A minibinder against a DUF3892 domain protein

The starting design was a 64-residue minibinder with three helices, and its target was a DUF3892 domain-containing protein from the Bacteroidota/Chlorobiota group.

Target sequence: MAEYRISGVWKNSDGVITAYAFHTVTGPNKLTRAQKKTKAEAIATVELKGNHTITWLWNYKTSRFELGEKVTVVGTGNNKYLRSNPDNQLTDNLGHLINFDWIAP

Starting design: QNLSPVARRVLRAILAHFGLGAEDADSPAREYVVAAVARWAREPGDDERRLLRESRRRVEERLQ

Modelled complex:
């Protein structure tokens, strides 16, 4: 049973998300460093019973991260994907998070 | 400190990478990251990749 934050993503040259930057919550206002998880690893982590995952969003006005929206797994079998809002889109909508491609390749 | 737009993006990236954005504004860890970015962002027109690389290296050395 663990709490996670997702701060960013890796994308391929076509803009498709290939991995997610996860942080484990280790205490009040304390997070691990970013841990790179592939899409399959991220789905397994988010859907494990007892886990709770929220986006971690940069607020440009305050220069601080804030808690975003709960992340869930939608779909079944080979058609699973991650979502952070209830808009019924059938696509991964985490593409607006920080691009990690050259932060931690 | 008054960081340029480039330096502010680098700050965001380093804080995300190290998981250091959830603390209060005046935390020692955050202050160190700000100082590291400011140290390398002394010239107009900074290359974002260079600034990230140099500042991240300094922060990594401190946190080891």
């Amino acid at each position: 049973m663990a709490e996670y934050r997702i701060s960013g993503v890796w994308k391929n040259s076509d803009g498709v998300i290939t991995a997610y930057a996860f942080h484990t919550v280790t205490g009040p206002n304390k997070l691990t460093r970013a841990q790179k998880k592939t899409k399959a690893e991220a789905i397994a982590t988010v859907e494990l019973k007892g886990n709770h995952t929220i986006t971690w969003l940069w607020n440009y006005k305050t220069s601080r991260f804030e808690l975003g929206e709960k992340v869930t797994v939608v779909g079944t079998g080979n058609n699973k994907y991650l979502r952070s809002n209830p808009d019924n889109q059938l696509t991964d909508n985490l593409g607006h998070l920080i691009n990690f491609d050259w932060i931690a390749p | 400190q008054n960081l340029s737009p480039v330096a502010r993006r680098v700050l965001r990236a380093i804080l995300a990478h190290f998981g250091l954005g959830a603390e209060d504004a005046d935390s020692p860890a955050r202050e160190y990251v700000v100082a590291a970015v400011a140290r390398w962002a002394r010239e107009p027109g900074d290359d974002e990749r260079r600034l990230l690389r140099e500042s991240r290296r300094r922060v990594e050395e401190r946190l080891q």

The binder's first helix lay against a largely hydrophobic patch formed by the target's Trp58, Tyr60, Phe65, Ile98, Phe100 and Ile103. The following loop passed target Asn29, and the second helix hydrogen-bonded to the backbone of target Ser63. The third helix covered target Trp102 and Ile103 and made a salt bridge to target Arg33. All structures and outcomes here were model predictions, untested by experiment.

Each step made one or more swaps in the best design so far, called the parent.

1. A16E in the binder likely gave a far poorer binder than the parent. Ala16, in the first helix, had nestled against target Phe65 and Phe100, and with glutamate there the complex could not be modelled reliably. A longer, charged side chain probably could be neither housed nor solvated among those rings.

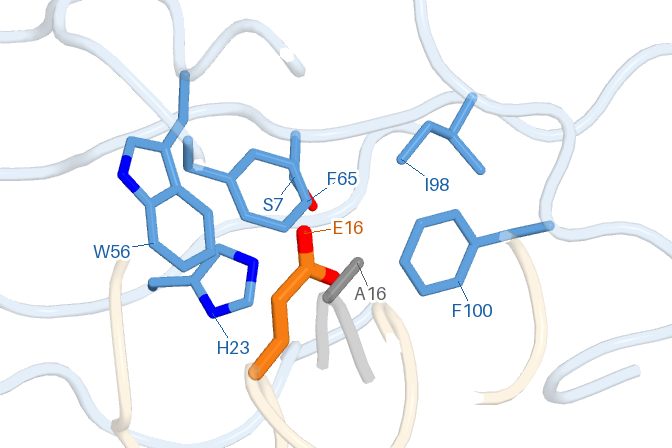
A16E laid onto the parent's pose near target Trp56, Phe65, Ile98 and Phe100, with the old side chain gray, the new one orange and target residues blue. These views use one predicted model apiece and draw its polar contacts as dashes; the text counts only contacts that most of the models share.

2. Against the target, the H17Y form was predicted to perform better than the parent. Binder His17 had touched target Ile103 and made a backbone hydrogen bond with target Ala34. Tyrosine kept both and also reached target Phe100 and Ala104, so its larger ring plausibly covered more hydrophobic surface. This design became the parent.

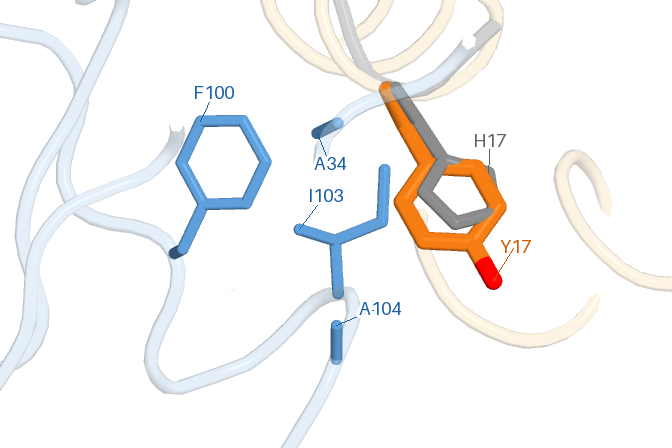
H17Y with target Ala34, Phe100, Ile103 and Ala104.

3. When A25D was introduced, predicted binding improved, and the swap was carried forward. This binder loop position made a backbone hydrogen bond to target Arg64 both before and after. The contacts did not explain the gain, although a negative charge near an arginine may have helped.

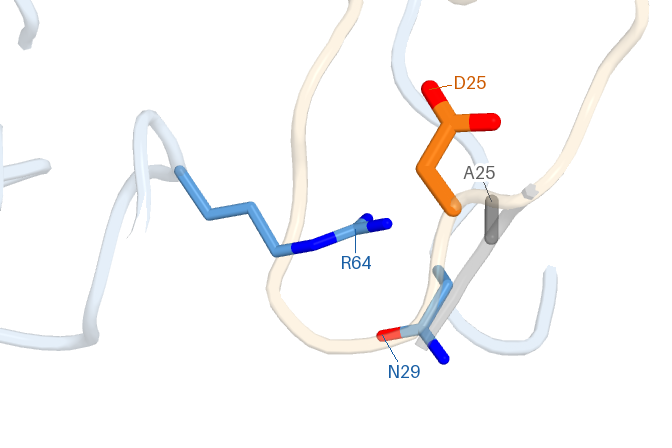
A25D with target Asn29 and Arg64.

4. After F18Y/E23D/E48L, the binder showed a predicted loss in affinity. Its Tyr18 still met target Arg33, and its Leu48 still met target Trp102. In the loop, Asp23 traded a backbone hydrogen bond with target Phe65 for one to Arg64. Elsewhere, binder Arg30, Arg49 and Leu52 lost contacts. This step alone could not assign blame, and the parent stayed.

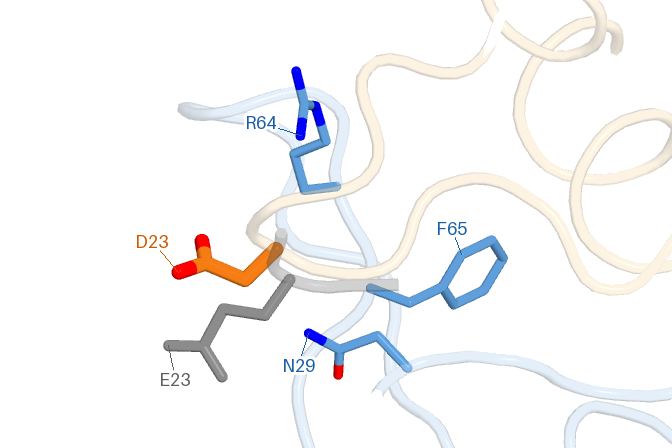
E23D with target Asn29, Arg64 and Phe65.

5. Y17W/G21Y/D24N likely made a far poorer binder, and the pose shifted. Binder Trp17 reached target Phe65 but gave up the bond with Ala34 and the contact with Ala104. Replacing loop Gly21 removed a backbone hydrogen bond with target Phe65, while position 24 remained peripheral. The added bulk may have unseated these backbone pairings, though no swap was isolated.

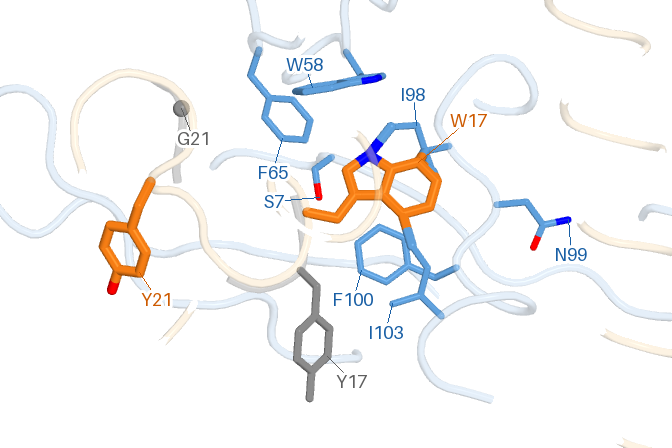
Y17W and G21Y with target Trp58, Phe65, Phe100 and Ile103.

6. The S27D form was computed to perform on a par with the parent and was not kept. Loop Ser27 had no lasting contact, and aspartate only grazed target Lys30. Binder Asp25 gained a salt bridge with Lys30 while binder Asp26 lost one with target Arg64, changes that may have cancelled out.

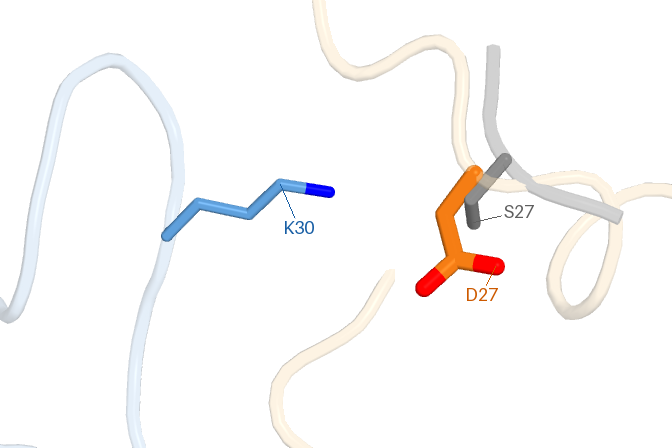
S27D beside target Lys30.

7. When A16F/F18E/R56F was introduced, predicted binding declined steeply, and no dependable pose emerged. The swaps crowded the alanine site beside target Phe65 and Phe100, removed the ring lying against target Arg33, and took away the arginine that bonded to the backbone of target Ile103. Any of these could have contributed.

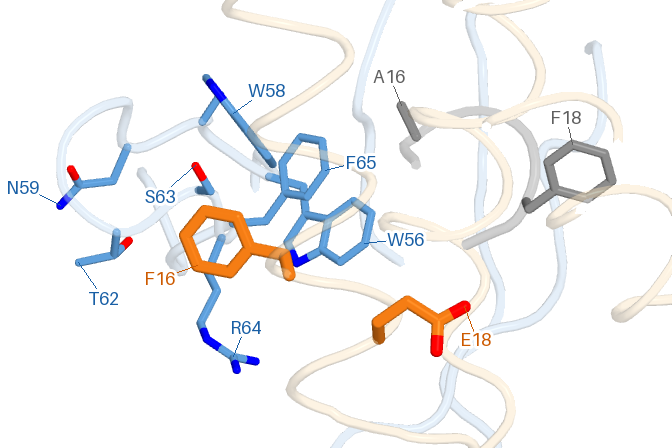
A16F and F18E laid onto the parent's pose, with target Trp56, Trp58, Arg64 and Phe65.

8. After L15V, the binder showed a large loss in predicted affinity. Leu15, in the first helix, had rested against target Trp58. Valine made no sustained contact, and neighbouring Ala16 lost touch with target Phe100. Being hydrophobic was apparently not enough: valine is shorter, and its branching also suits a helix less well.

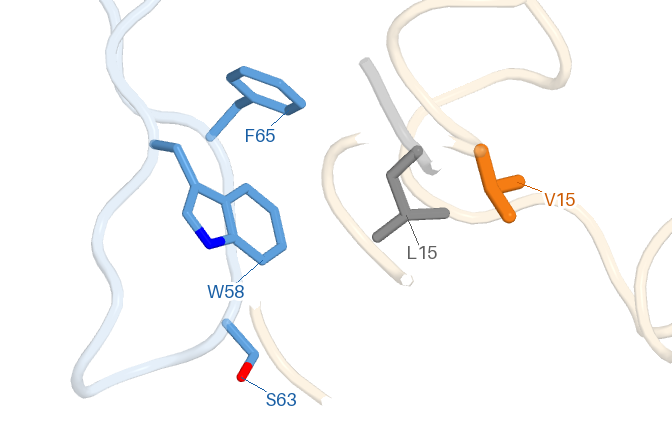
L15V with target Trp58, Ser63 and Phe65.

9. G19F likely gave a far poorer binder, one that could not be placed on the target with confidence. Gly19, at the start of the loop, had sat lightly against target His23, Leu31, Thr32, Arg33 and Trp56. Such close surroundings probably left no room for a ring.

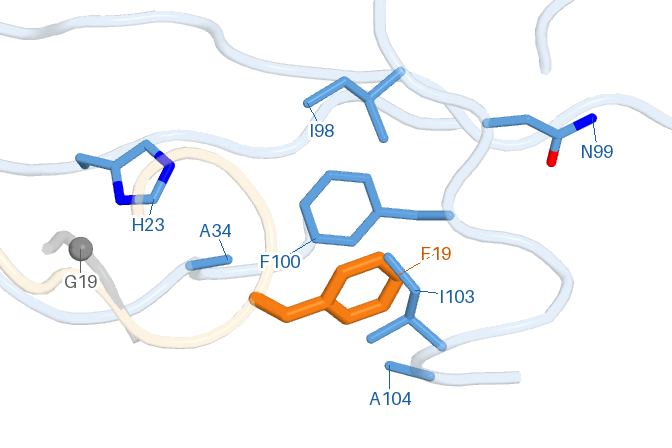
G19F laid onto the parent's pose, with target His23, Ala34, Phe100 and Ile103.

10. With F18Y alone, the binder was predicted to perform worse than the parent. Either ring lay against target Arg33, but at target Trp102, binder Ala13 gained a contact and Arg49 lost one, just as in step 4. The added hydroxyl may have nudged the helices, and this swap could account for at least part of that earlier loss.

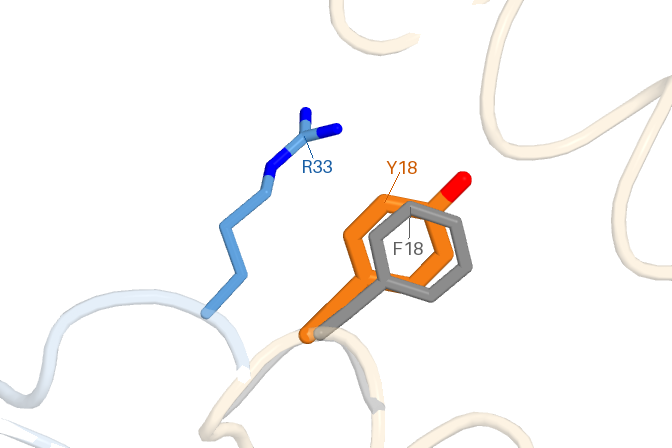
F18Y beside target Arg33.

11. When A13G/E48R/L52F was introduced, modelled binding declined. Binder Gly13 only brushed target Ile103, where alanine had made firm contact. In the third helix, Arg48 kept target Trp102, and Phe52 kept both Trp102 and Ile103. Losing a methyl group and loosening the first helix offered one explanation, but the other swaps could not be excluded.

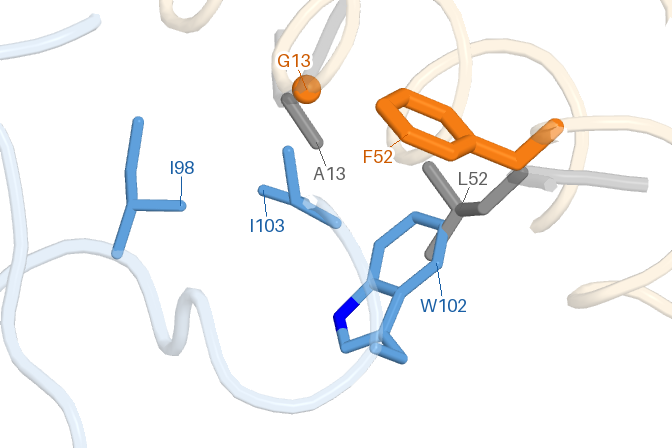
L52F and A13G with target Ile98, Trp102 and Ile103.

12. After R12H, predicted affinity stayed level, and the parent was retained. Arg12, in the first helix, had lain against target Trp58, Tyr60 and Ile98. Histidine kept Trp58 and Ile98 and exchanged Tyr60 for Phe65, while binder Arg8 also let go of Tyr60. Either flat side-chain group seemed able to cover this aromatic surface.

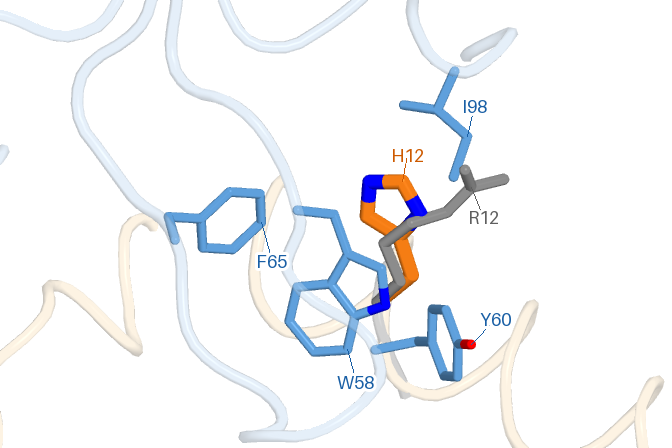
R12H with target Trp58, Tyr60, Phe65 and Ile98.

13. D26P/P44F/R50T likely produced a better binder, and all three swaps passed into the new parent. Loop Pro26 gave up aspartate's salt bridge with target Arg64. Positions 44 and 50, in the second and third helices, had no persistent target contact before or after. The contacts therefore did not explain the gain. Proline may have stiffened the loop, but no single swap could be credited.

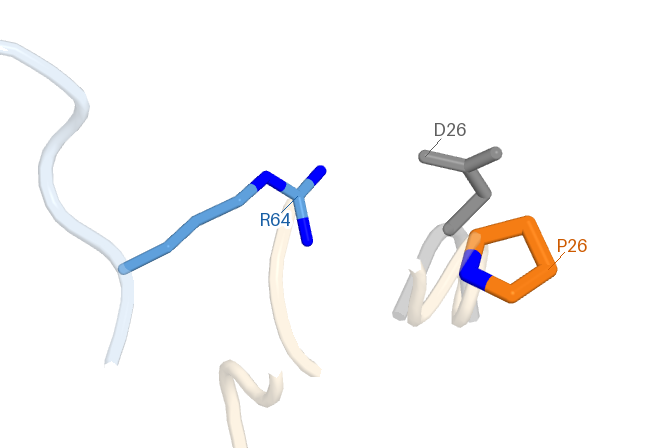
D26P beside target Arg64.

14. The L20I/D25T/L52A form was predicted to perform worse than the parent. Binder Ile20 stayed in light contact with target Trp56 and Phe65, Thr25 lost the backbone bond to target Arg64, and Ala52 scarcely reached target Trp102 and Ile103. The loop's other bonds also rearranged, abandoning the backbone of target Phe65. Both the altered loop and the thinner packing were plausible causes.

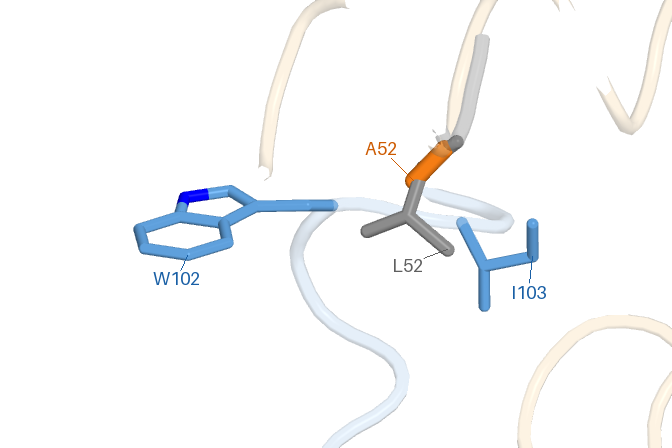
L52A with target Trp102 and Ile103.

15. When G19M was introduced, predicted binding fell sharply. Methionine pressed against target Leu31 and Trp56, which glycine had only skimmed, yet binder Ala22 lost its contact with target Asn29. Together with step 9, this suggested that the loop needed glycine's small size or backbone freedom more than extra hydrophobic contact.

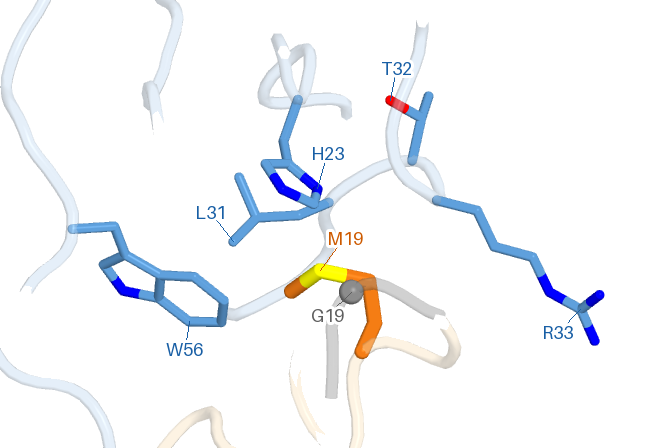
G19M with target His23, Leu31, Thr32, Arg33 and Trp56.

16. After R49K, the binder showed predicted parity with the parent, which stayed in place. Both residues leaned from the third helix onto target Trp102, presumably because each offers a long aliphatic stem and a positive tip, features that suit an indole ring.

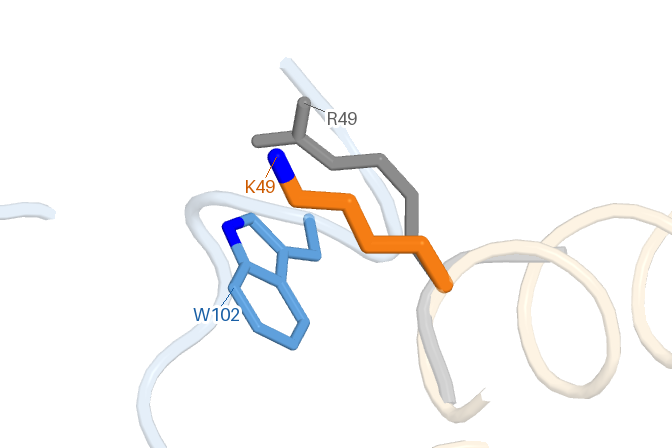
R49K beside target Trp102.

17. L20A likely gave a poorer binder. Both leucine and alanine made only glancing contact with target Trp56 and Phe65, but binder Ala22 slipped away from target Asn29. Leucine may have helped shape the loop, a role that would also fit the loss in step 14, where isoleucine was among the swaps.

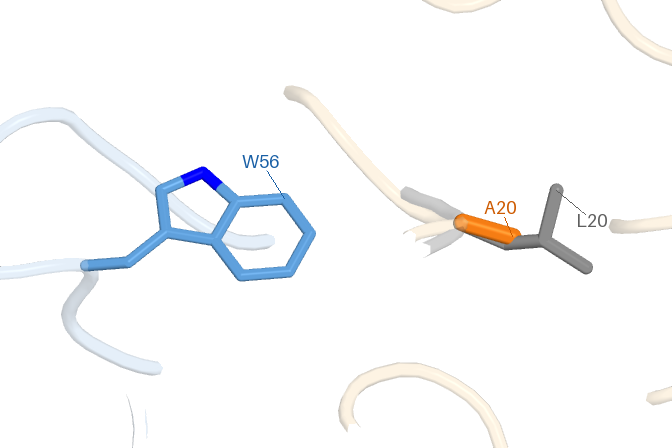
L20A beside target Trp56.

18. Against the target, the A16W form was predicted to perform far worse than the parent. Tryptophan kept target Phe65 and reached Ser7, Trp56 and Ile98, but left Phe100. Binder Gly21 and Ala22 lost their backbone bonds to target Phe65 and Arg64. As with glutamate and phenylalanine here, the larger side chain probably kept the binder from seating properly.

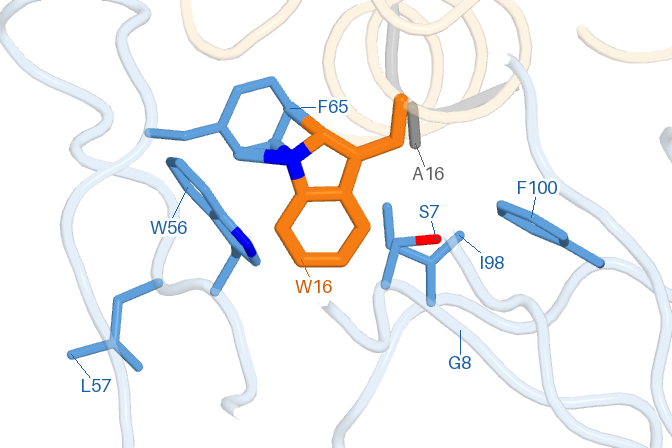
A16W with target Ser7, Trp56, Phe65, Ile98 and Phe100.

The best design overall came from step 13 and carried H17Y/A25D/D26P/P44F/R50T. It was predicted to bind far better than the starting design, with a confidently modelled interface.

Final design: QNLSPVARRVLRAILAYFGLGAEDDPSPAREYVVAAVARWAREFGDDERTLLRESRRRVEERLQ

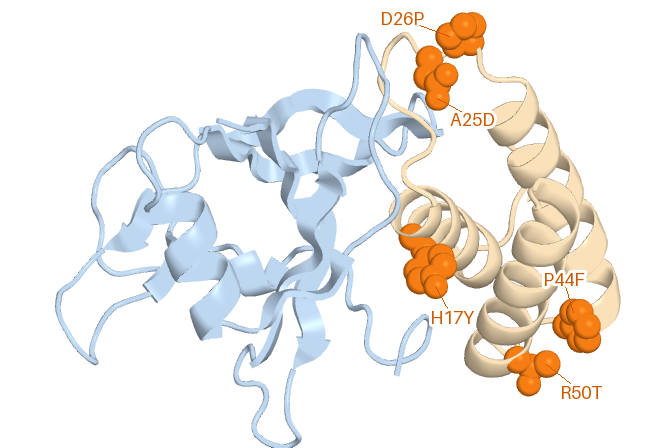
The whole final complex, with the target pale blue, the binder pale orange and side chains that differ from the start as orange spheres.

For this target, the predictions favored a closely fitted first helix: leucine at binder position 15 against target Trp58, a small alanine at 16 against Phe65 and Phe100, tyrosine at 17 across Phe100, Ile103 and Ala104, and phenylalanine at 18 against Arg33. Position 12 accepted arginine or histidine.

In the loop, they favored Gly19, Leu20 and Asp25, with backbone hydrogen bonds to target Arg64 and Phe65 preserved. The third helix did best with Leu52 over target Trp102 and Ile103, though alternatives were tried only in combination, and position 49 took either arginine or lysine. Pro26, Phe44 and Thr50 were favored only as a group.

The predictions argued against bulk or charge at binder position 16, large side chains at 19, shorter ones at 15 or 20, and a hydroxyl on the ring at 18. Extra contacts were no advantage in the models when they came at the expense of the loop's fit against the target.